The target is an N-acetyltransferase from Thermodesulfobacteriota.

Target sequence: MGRPQPFIIRPARAADLPALTALLELLFSIEEDFSFDEALQRQGLGLLLDSQEAVILVAELQDRVIGMCTGQLLISTAIGGPKVVVEDVVVLPGHHRCGVGSRLLEELAAWARRRGASRLQLLADRNNQPALGFYSHQGWHKTRLICLCKEI

Starting nanobody, numbered sequentially along the chain: QVQLVESGGGLVQPGGSLRLSCAASGFTFSKELMTWVRQAPGKGPEWIATITASGNTYYDDSTKGRFTISRDNAKNTLYLQMTSLKPEDTALYYCAKNMLGMIFARRRKPVYRGPGTQVTVSS

Here is the predicted structure of the unmutated complex.
């Protein structure tokens, strides 16, 4: 196993939009339930960049964006304060064994803590064993709740 | 049904070049992410390169600058142009619809691969 490359984690900037859009294309290309539409993804990313209740984190190596995740604050009455919903976790294929995913989620947790949140949550397919294994090793736990969706 | 058939492998001297092709059928090729993977004897699969439907490309660092992935959607064909070949590039090369790896996708599409074409680099 080689030494980790010196990458950094930072908030995204507007200049990152082309790279972020490319990462979402990669993510949505391999997902069964989603399809990629560049205009929609740019619009959603723009809304997140402009929100004070959200963050887009990027992993950057030698001026190149190699990964991302997003987080959004949601008030929880059960907690009596904010929690963070995590989405859009993706790392470029050539970099996934360098700890990039772990560092993204660690920095997202730090951001969440600075915003007063005590909990992160995300959705994962119960049949995606590699992802579930990663999350378990990072200290995530399943709940008994399921996600229900309805179009309006 | 998905079918992938690779060709273009062979014996080549170090420093040489080869162009691999992958003929695809049984799906809408132009809408799918495609990948090249190689496997040397006694080793696990090694991701080489990926090309998205929009044409964005991604490469493993060890072959970046030497290998080029491309696609011809009119011919339903994926290509890997290899140059400056080294003995350590000796492997079975195969194409795949989709890609393996932990990209944290929620529900991942299945990965389909072809039988592969042998590339042997030696003097």

All structures and effects described here are computed predictions, not measurements.

The first step puts proline in place of Ile103 in the binder's CDR3, and the predicted effect is positive. Isoleucine has no stable partner, whereas proline rests against target His96 and may also help hold the loop in shape. This variant becomes the parent sequence.

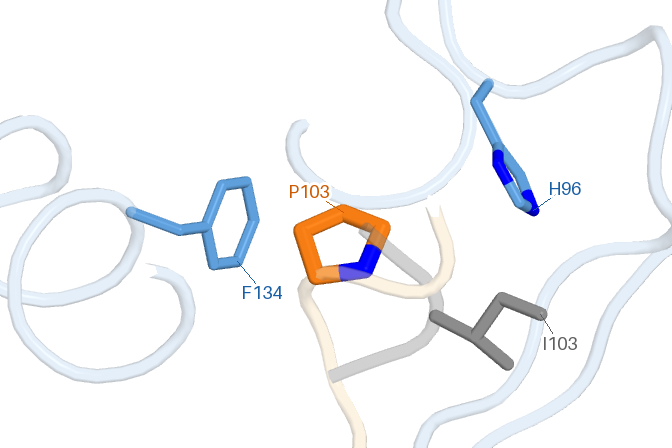
Proline (orange) in place of Ile103 (gray, overlaid on the new pose), with target His96 and Phe134 in blue. Dashes in these pictures mark polar contacts in a single prediction; the text goes by what most predictions agree on, which may be fewer bonds.

Next door, isoleucine in place of Met102 has a negative predicted effect. Both side chains touch target Leu26, Ile30 and His96, but only methionine reaches Val90. Its longer, flexible chain probably fits this largely hydrophobic patch better, and it stays.

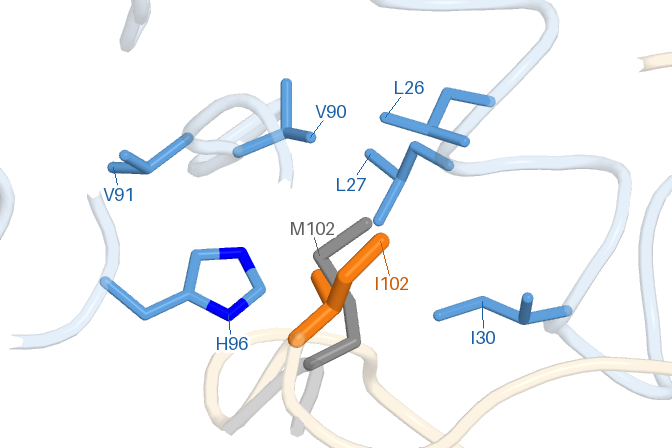
Isoleucine in place of Met102, among target Leu26, Leu27, Ile30, Val90, Val91 and His96.

With asparagine in place of Gly101 and valine in place of Ala105, both in CDR3, the predicted effect is positive. Asparagine keeps the backbone hydrogen bond to target His96 and now also leans against that residue. Valine, like alanine, touches target Ile30 and Glu31 and bonds to Asn128 through its backbone. A snugger fit may explain the gain, though neither substitution can be credited alone. Both enter the parent sequence.

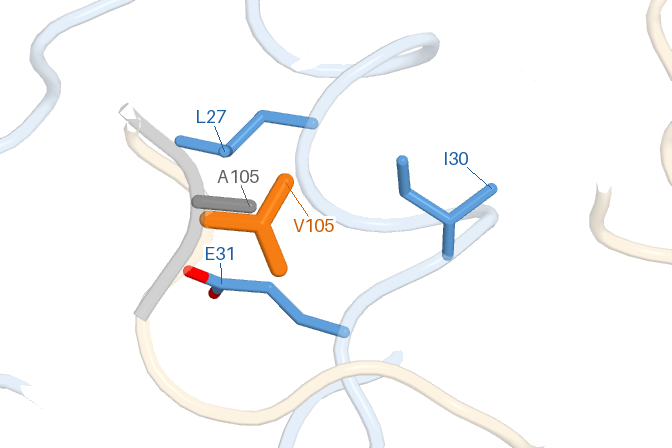
Valine in place of Ala105, beside target Leu27, Ile30 and Glu31.

The predicted effect of alanine in place of Leu100 is negative, so the parent sequence is unchanged. This CDR3 leucine lies against target Leu26, Ile30 and Pro93, while alanine makes no lasting contact. A methyl group seems too small to cover that nonpolar surface.

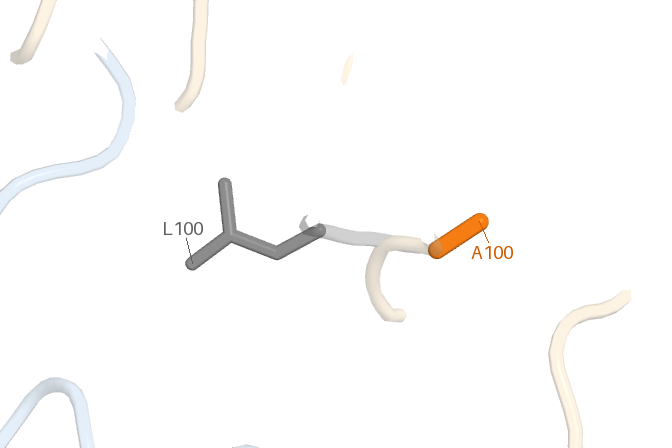
Alanine in place of Leu100, with the old binder overlaid on the new pose and no target residue near enough to draw.

Methionine in place of Phe104, together with leucine in place of Pro110, gives a strongly negative predicted effect. In CDR3, Phe104 sits against the target's Val89, Gly101 and Phe134. Methionine loses target Gly101 but adds Val91, His96 and a backbone hydrogen bond to Tyr135. Leucine gives up proline's faint contact with target Glu32. The contacts alone do not explain so large a drop, and neither substitution is kept.

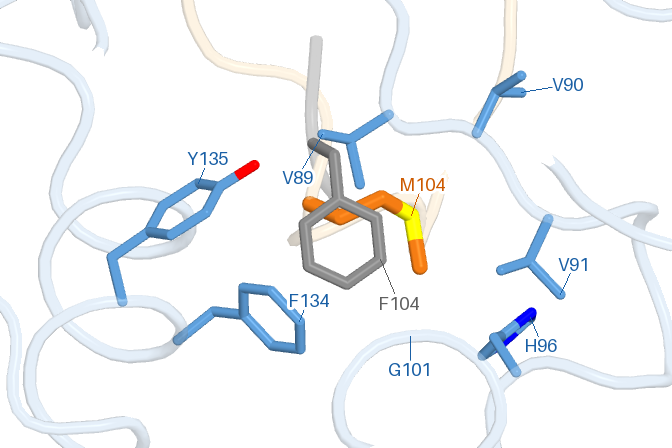
Methionine in place of Phe104, with target Val89, Val90, Val91, His96, Gly101, Phe134 and Tyr135.

For alanine in place of Pro110 on its own, the predicted effect is strongly negative. Proline only grazes target Glu32, so little direct contact is at stake. However, binder Leu100 also comes away from target Ile30 and Pro93, and binder Asn101 stops leaning on target His96. Proline, which is retained, may matter because its ring constrains the path of CDR3.

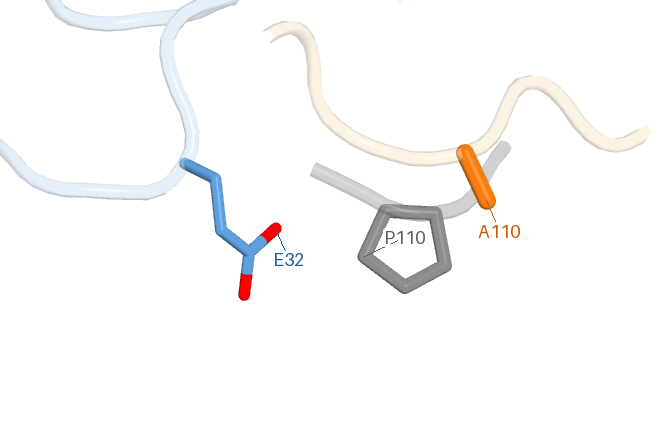
Alanine in place of Pro110, near target Glu32.

Tyrosine in place of Arg107 in CDR3 has a large negative predicted effect and is dropped. The ring still touches target Glu32 and Asp125, but the salt bridge to Asp33 and the backbone-to-backbone hydrogen bond with Glu32 are gone. A positive charge likely suits this acidic loop better than a neutral aromatic group.

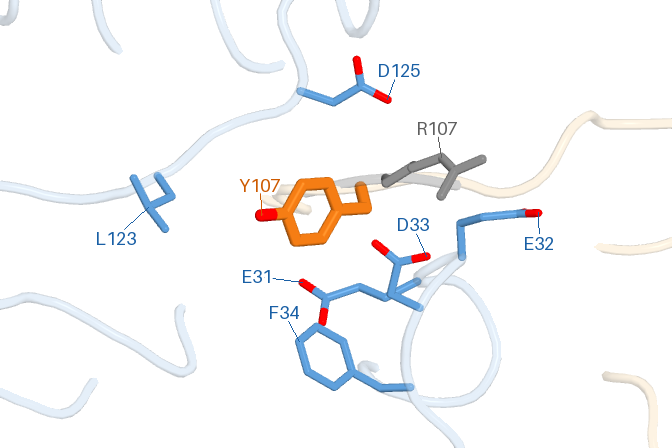
Tyrosine in place of Arg107, facing target Glu31, Glu32, Asp33, Phe34, Leu123 and Asp125.

When the binder carries valine in place of Asn101, the predicted effect is negative. Valine remains against target His96 but loses the backbone hydrogen bond to it, perhaps because branching near the main chain shifts the loop. Asparagine stays.

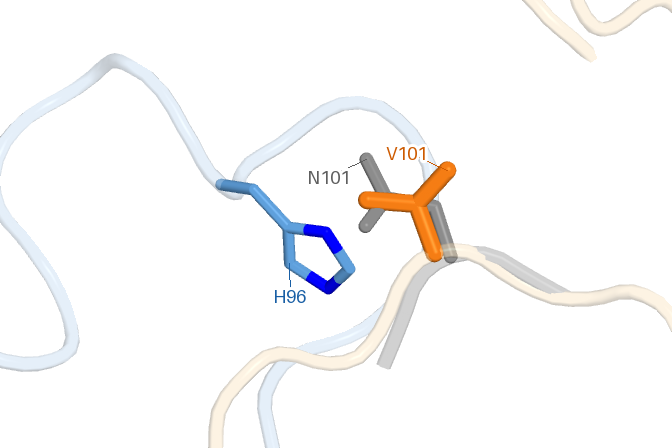
Valine in place of Asn101, next to target His96.

The next step combines phenylalanine in place of Tyr58 in CDR2 with threonine in place of Lys109 in CDR3, and the predicted effect is about neutral. Phenylalanine keeps target Leu26 and Leu92 and adds Ala22 and Leu23. Threonine preserves the backbone pairing with target Ile30 and the contact with Glu32, but loses lysine's hydrogen bond to the Ser29 backbone and its packing along Ser29 to Glu31. Gains and losses may cancel, or both may be minor. The parent sequence stands.

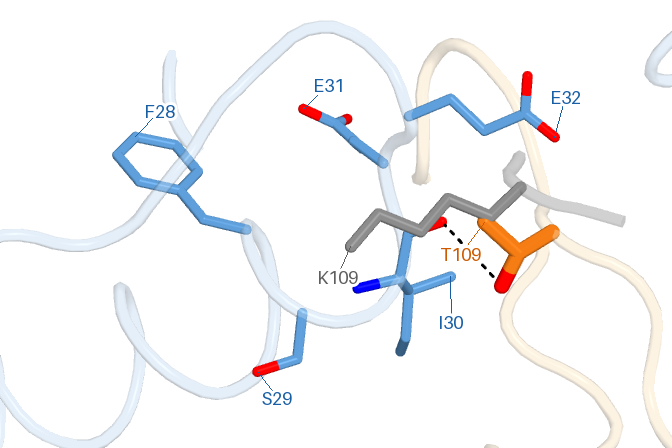
Threonine in place of Lys109, alongside target Phe28, Ser29, Ile30, Glu31 and Glu32.

Isoleucine in place of Tyr58 is also roughly neutral in its predicted effect and is not carried forward. It keeps target Leu26 and trades Leu92 for Pro93, suggesting that this nonpolar patch accepts a hydrophobic partner without needing a ring or hydroxyl.

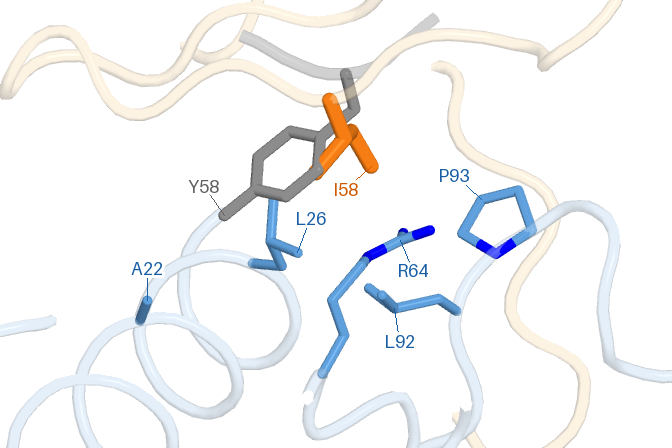
Isoleucine in place of Tyr58, with target Ala22, Leu26, Arg64, Leu92 and Pro93.

Proline in place of Ser54, histidine in place of Phe104 and lysine in place of Arg108 together have a strongly negative predicted effect. In CDR2, proline touches target Glu25 but loses serine's hydrogen bonds to it, having neither a hydroxyl nor a backbone NH. Histidine brings a more polar ring to target Val89, Phe134 and Tyr135. Position 108 in CDR3 only brushes the target with either residue. The first two substitutions are the likelier causes, though none is isolated, and all are discarded.

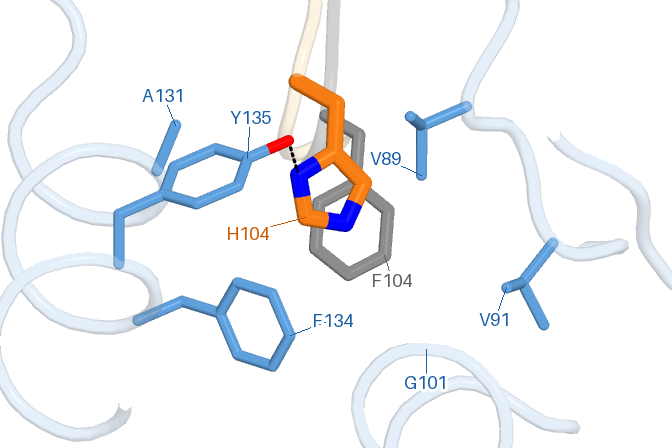
Histidine in place of Phe104, among target Val89, Val91, Gly101, Ala131, Phe134 and Tyr135.

With alanine in place of Pro103 and tyrosine in place of Arg106, the predicted effect is strongly negative, and neither is kept. Alanine loses target His96 and makes only glancing contacts. In CDR3, Arg106 forms salt bridges with target Glu31 and Glu87. Tyrosine keeps the packing against target Phe34 and Leu123 and hydrogen bonds to Glu87, but carries no charge. Lost charge pairing, a looser loop or both could be responsible.

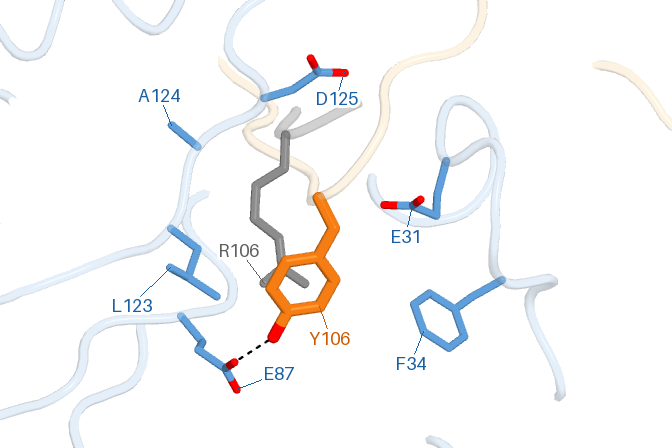
Tyrosine in place of Arg106, with target Glu31, Phe34, Glu87, Leu123, Ala124 and Asp125.

Pairing alanine in place of Val105 with arginine in place of Pro110 gives a negative predicted effect. Alanine keeps valine's partners, and arginine finds no stable one despite the acidic loop nearby. Binder Leu100 again leaves target Ile30 and Pro93, which fits a shaping role for Pro110, although the penalty is smaller than with Ala110 alone. The parent sequence is unchanged.

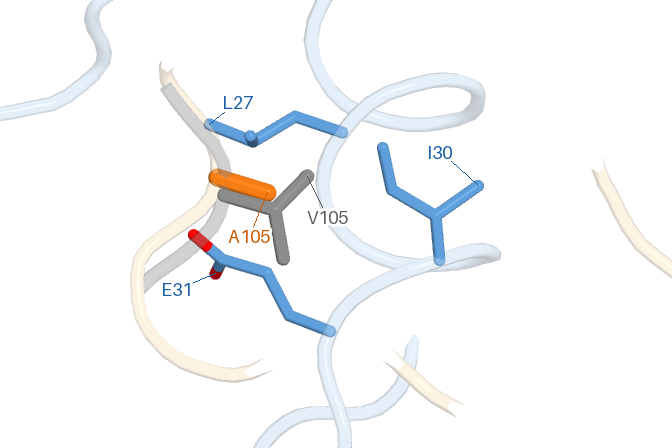
Alanine in place of Val105, beside target Leu27, Ile30 and Glu31.

The predicted effect of proline in place of Phe104 plus valine in place of Lys109 is strongly negative. Proline touches target Ile30 and abandons the pocket formed by target Val89, Gly101 and Phe134. Valine keeps the backbone pairing with target Ile30 but loses Ser29 and Glu31. Since similar losses were tolerated in the Thr109 variant, the vacated pocket is the more probable cause. Both substitutions are dropped.

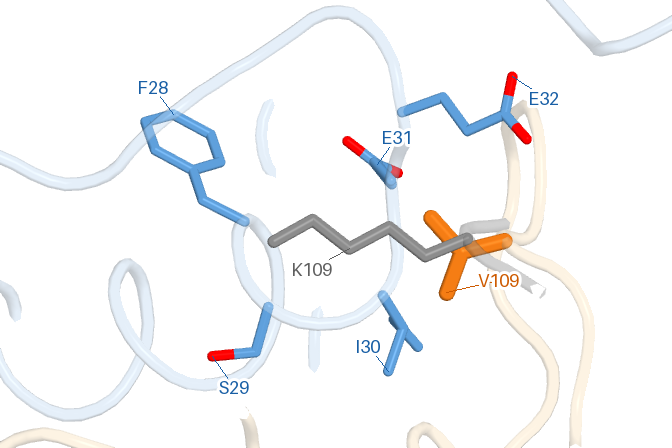
Valine in place of Lys109, alongside target Phe28, Ser29, Ile30, Glu31 and Glu32.

Serine in place of Leu33 in CDR1, with alanine in place of Lys109, has a large negative predicted effect. Serine exchanges leucine's packing against target Ser29 and Ile30 for a hydrogen bond to Ser29. Alanine retains only the backbone pairing with target Ile30 and contact with Glu32. Shrinking two side chains around the same helix end may leave it poorly covered, and neither substitution is adopted.

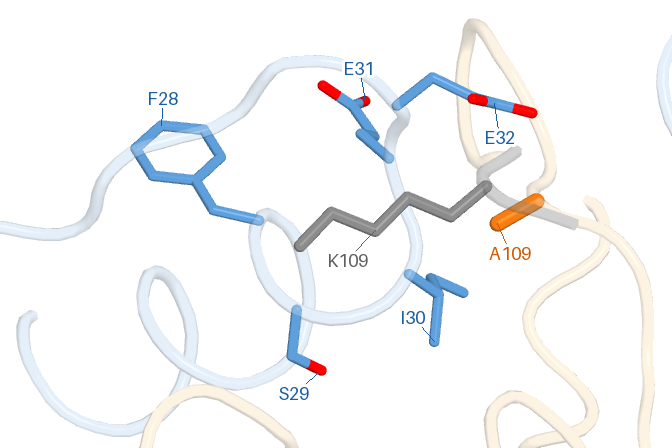
Alanine in place of Lys109, alongside target Phe28, Ser29, Ile30, Glu31 and Glu32.

With tyrosine in place of Ser54, leucine in place of Pro103 and lysine in place of Arg106, the predicted effect is positive. Tyrosine keeps the backbone hydrogen bond to target Glu25 and lies against Glu25, Phe36 and Glu38. Leucine trades target His96 for Pro130, Ala131 and Phe134, and its backbone bonds to Asn128. Lysine still contacts target Glu31 and Leu123, but loses arginine's salt bridges, its contact with Phe34 and its backbone pairing with Asp125. The added packing plausibly outweighs those losses, though the contributions cannot be separated. All three are kept.

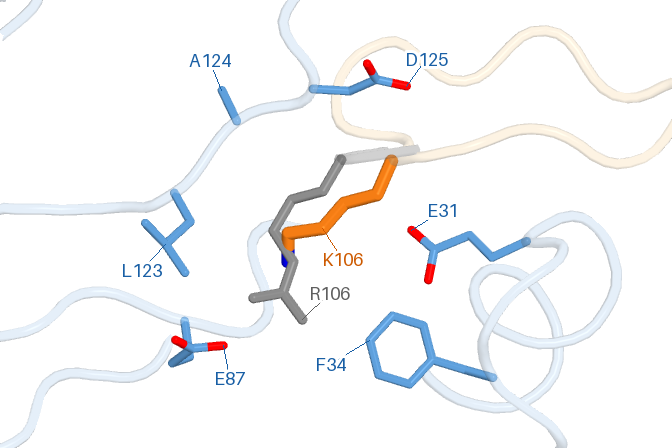
Lysine in place of Arg106, with target Glu31, Phe34, Glu87, Leu123, Ala124 and Asp125.

This variant is the best of the series, predicted to be far better than the start and modelled with a confident interface. It differs from the start at Tyr54, Asn101, Leu103, Val105 and Lys106.

Final sequence: QVQLVESGGGLVQPGGSLRLSCAASGFTFSKELMTWVRQAPGKGPEWIATITAYGNTYYDDSTKGRFTISRDNAKNTLYLQMTSLKPEDTALYYCAKNMLNMLFVKRRKPVYRGPGTQVTVSS

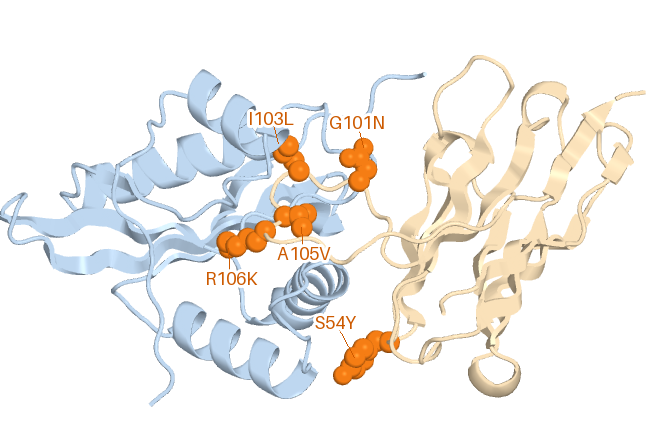
The final complex, with the target in pale blue, the binder in pale orange and side chains that differ from the start as orange spheres.

The predictions favor an interface carried mainly by CDR3, with a largely hydrophobic stretch followed by a basic one. Binder Leu100 and Met102 cover the target helix around Leu26, while binder Leu103 and Phe104 meet the surface around target Phe134. Between them, asparagine is preferred to valine at 101, beside target His96. Binder Arg107 pairs with target Asp33, and arginine or lysine at 106 faces target Glu31, although the best design forms no salt bridge there. Proline is favored at 110 despite hardly meeting the target.

Outside CDR3, the favored designs keep Leu33, a hydrophobic residue at 58 and CDR2 hydrogen bonds to target Glu25, with room for tyrosine at 54. Single substitutions argue against alanine at 100 or 110, isoleucine at 102 and tyrosine at 107. With less certainty, because they appear only in combinations, the predictions also disfavor replacing Phe104, placing proline at 54 or tyrosine at 106, and shrinking Leu33 and Lys109 together.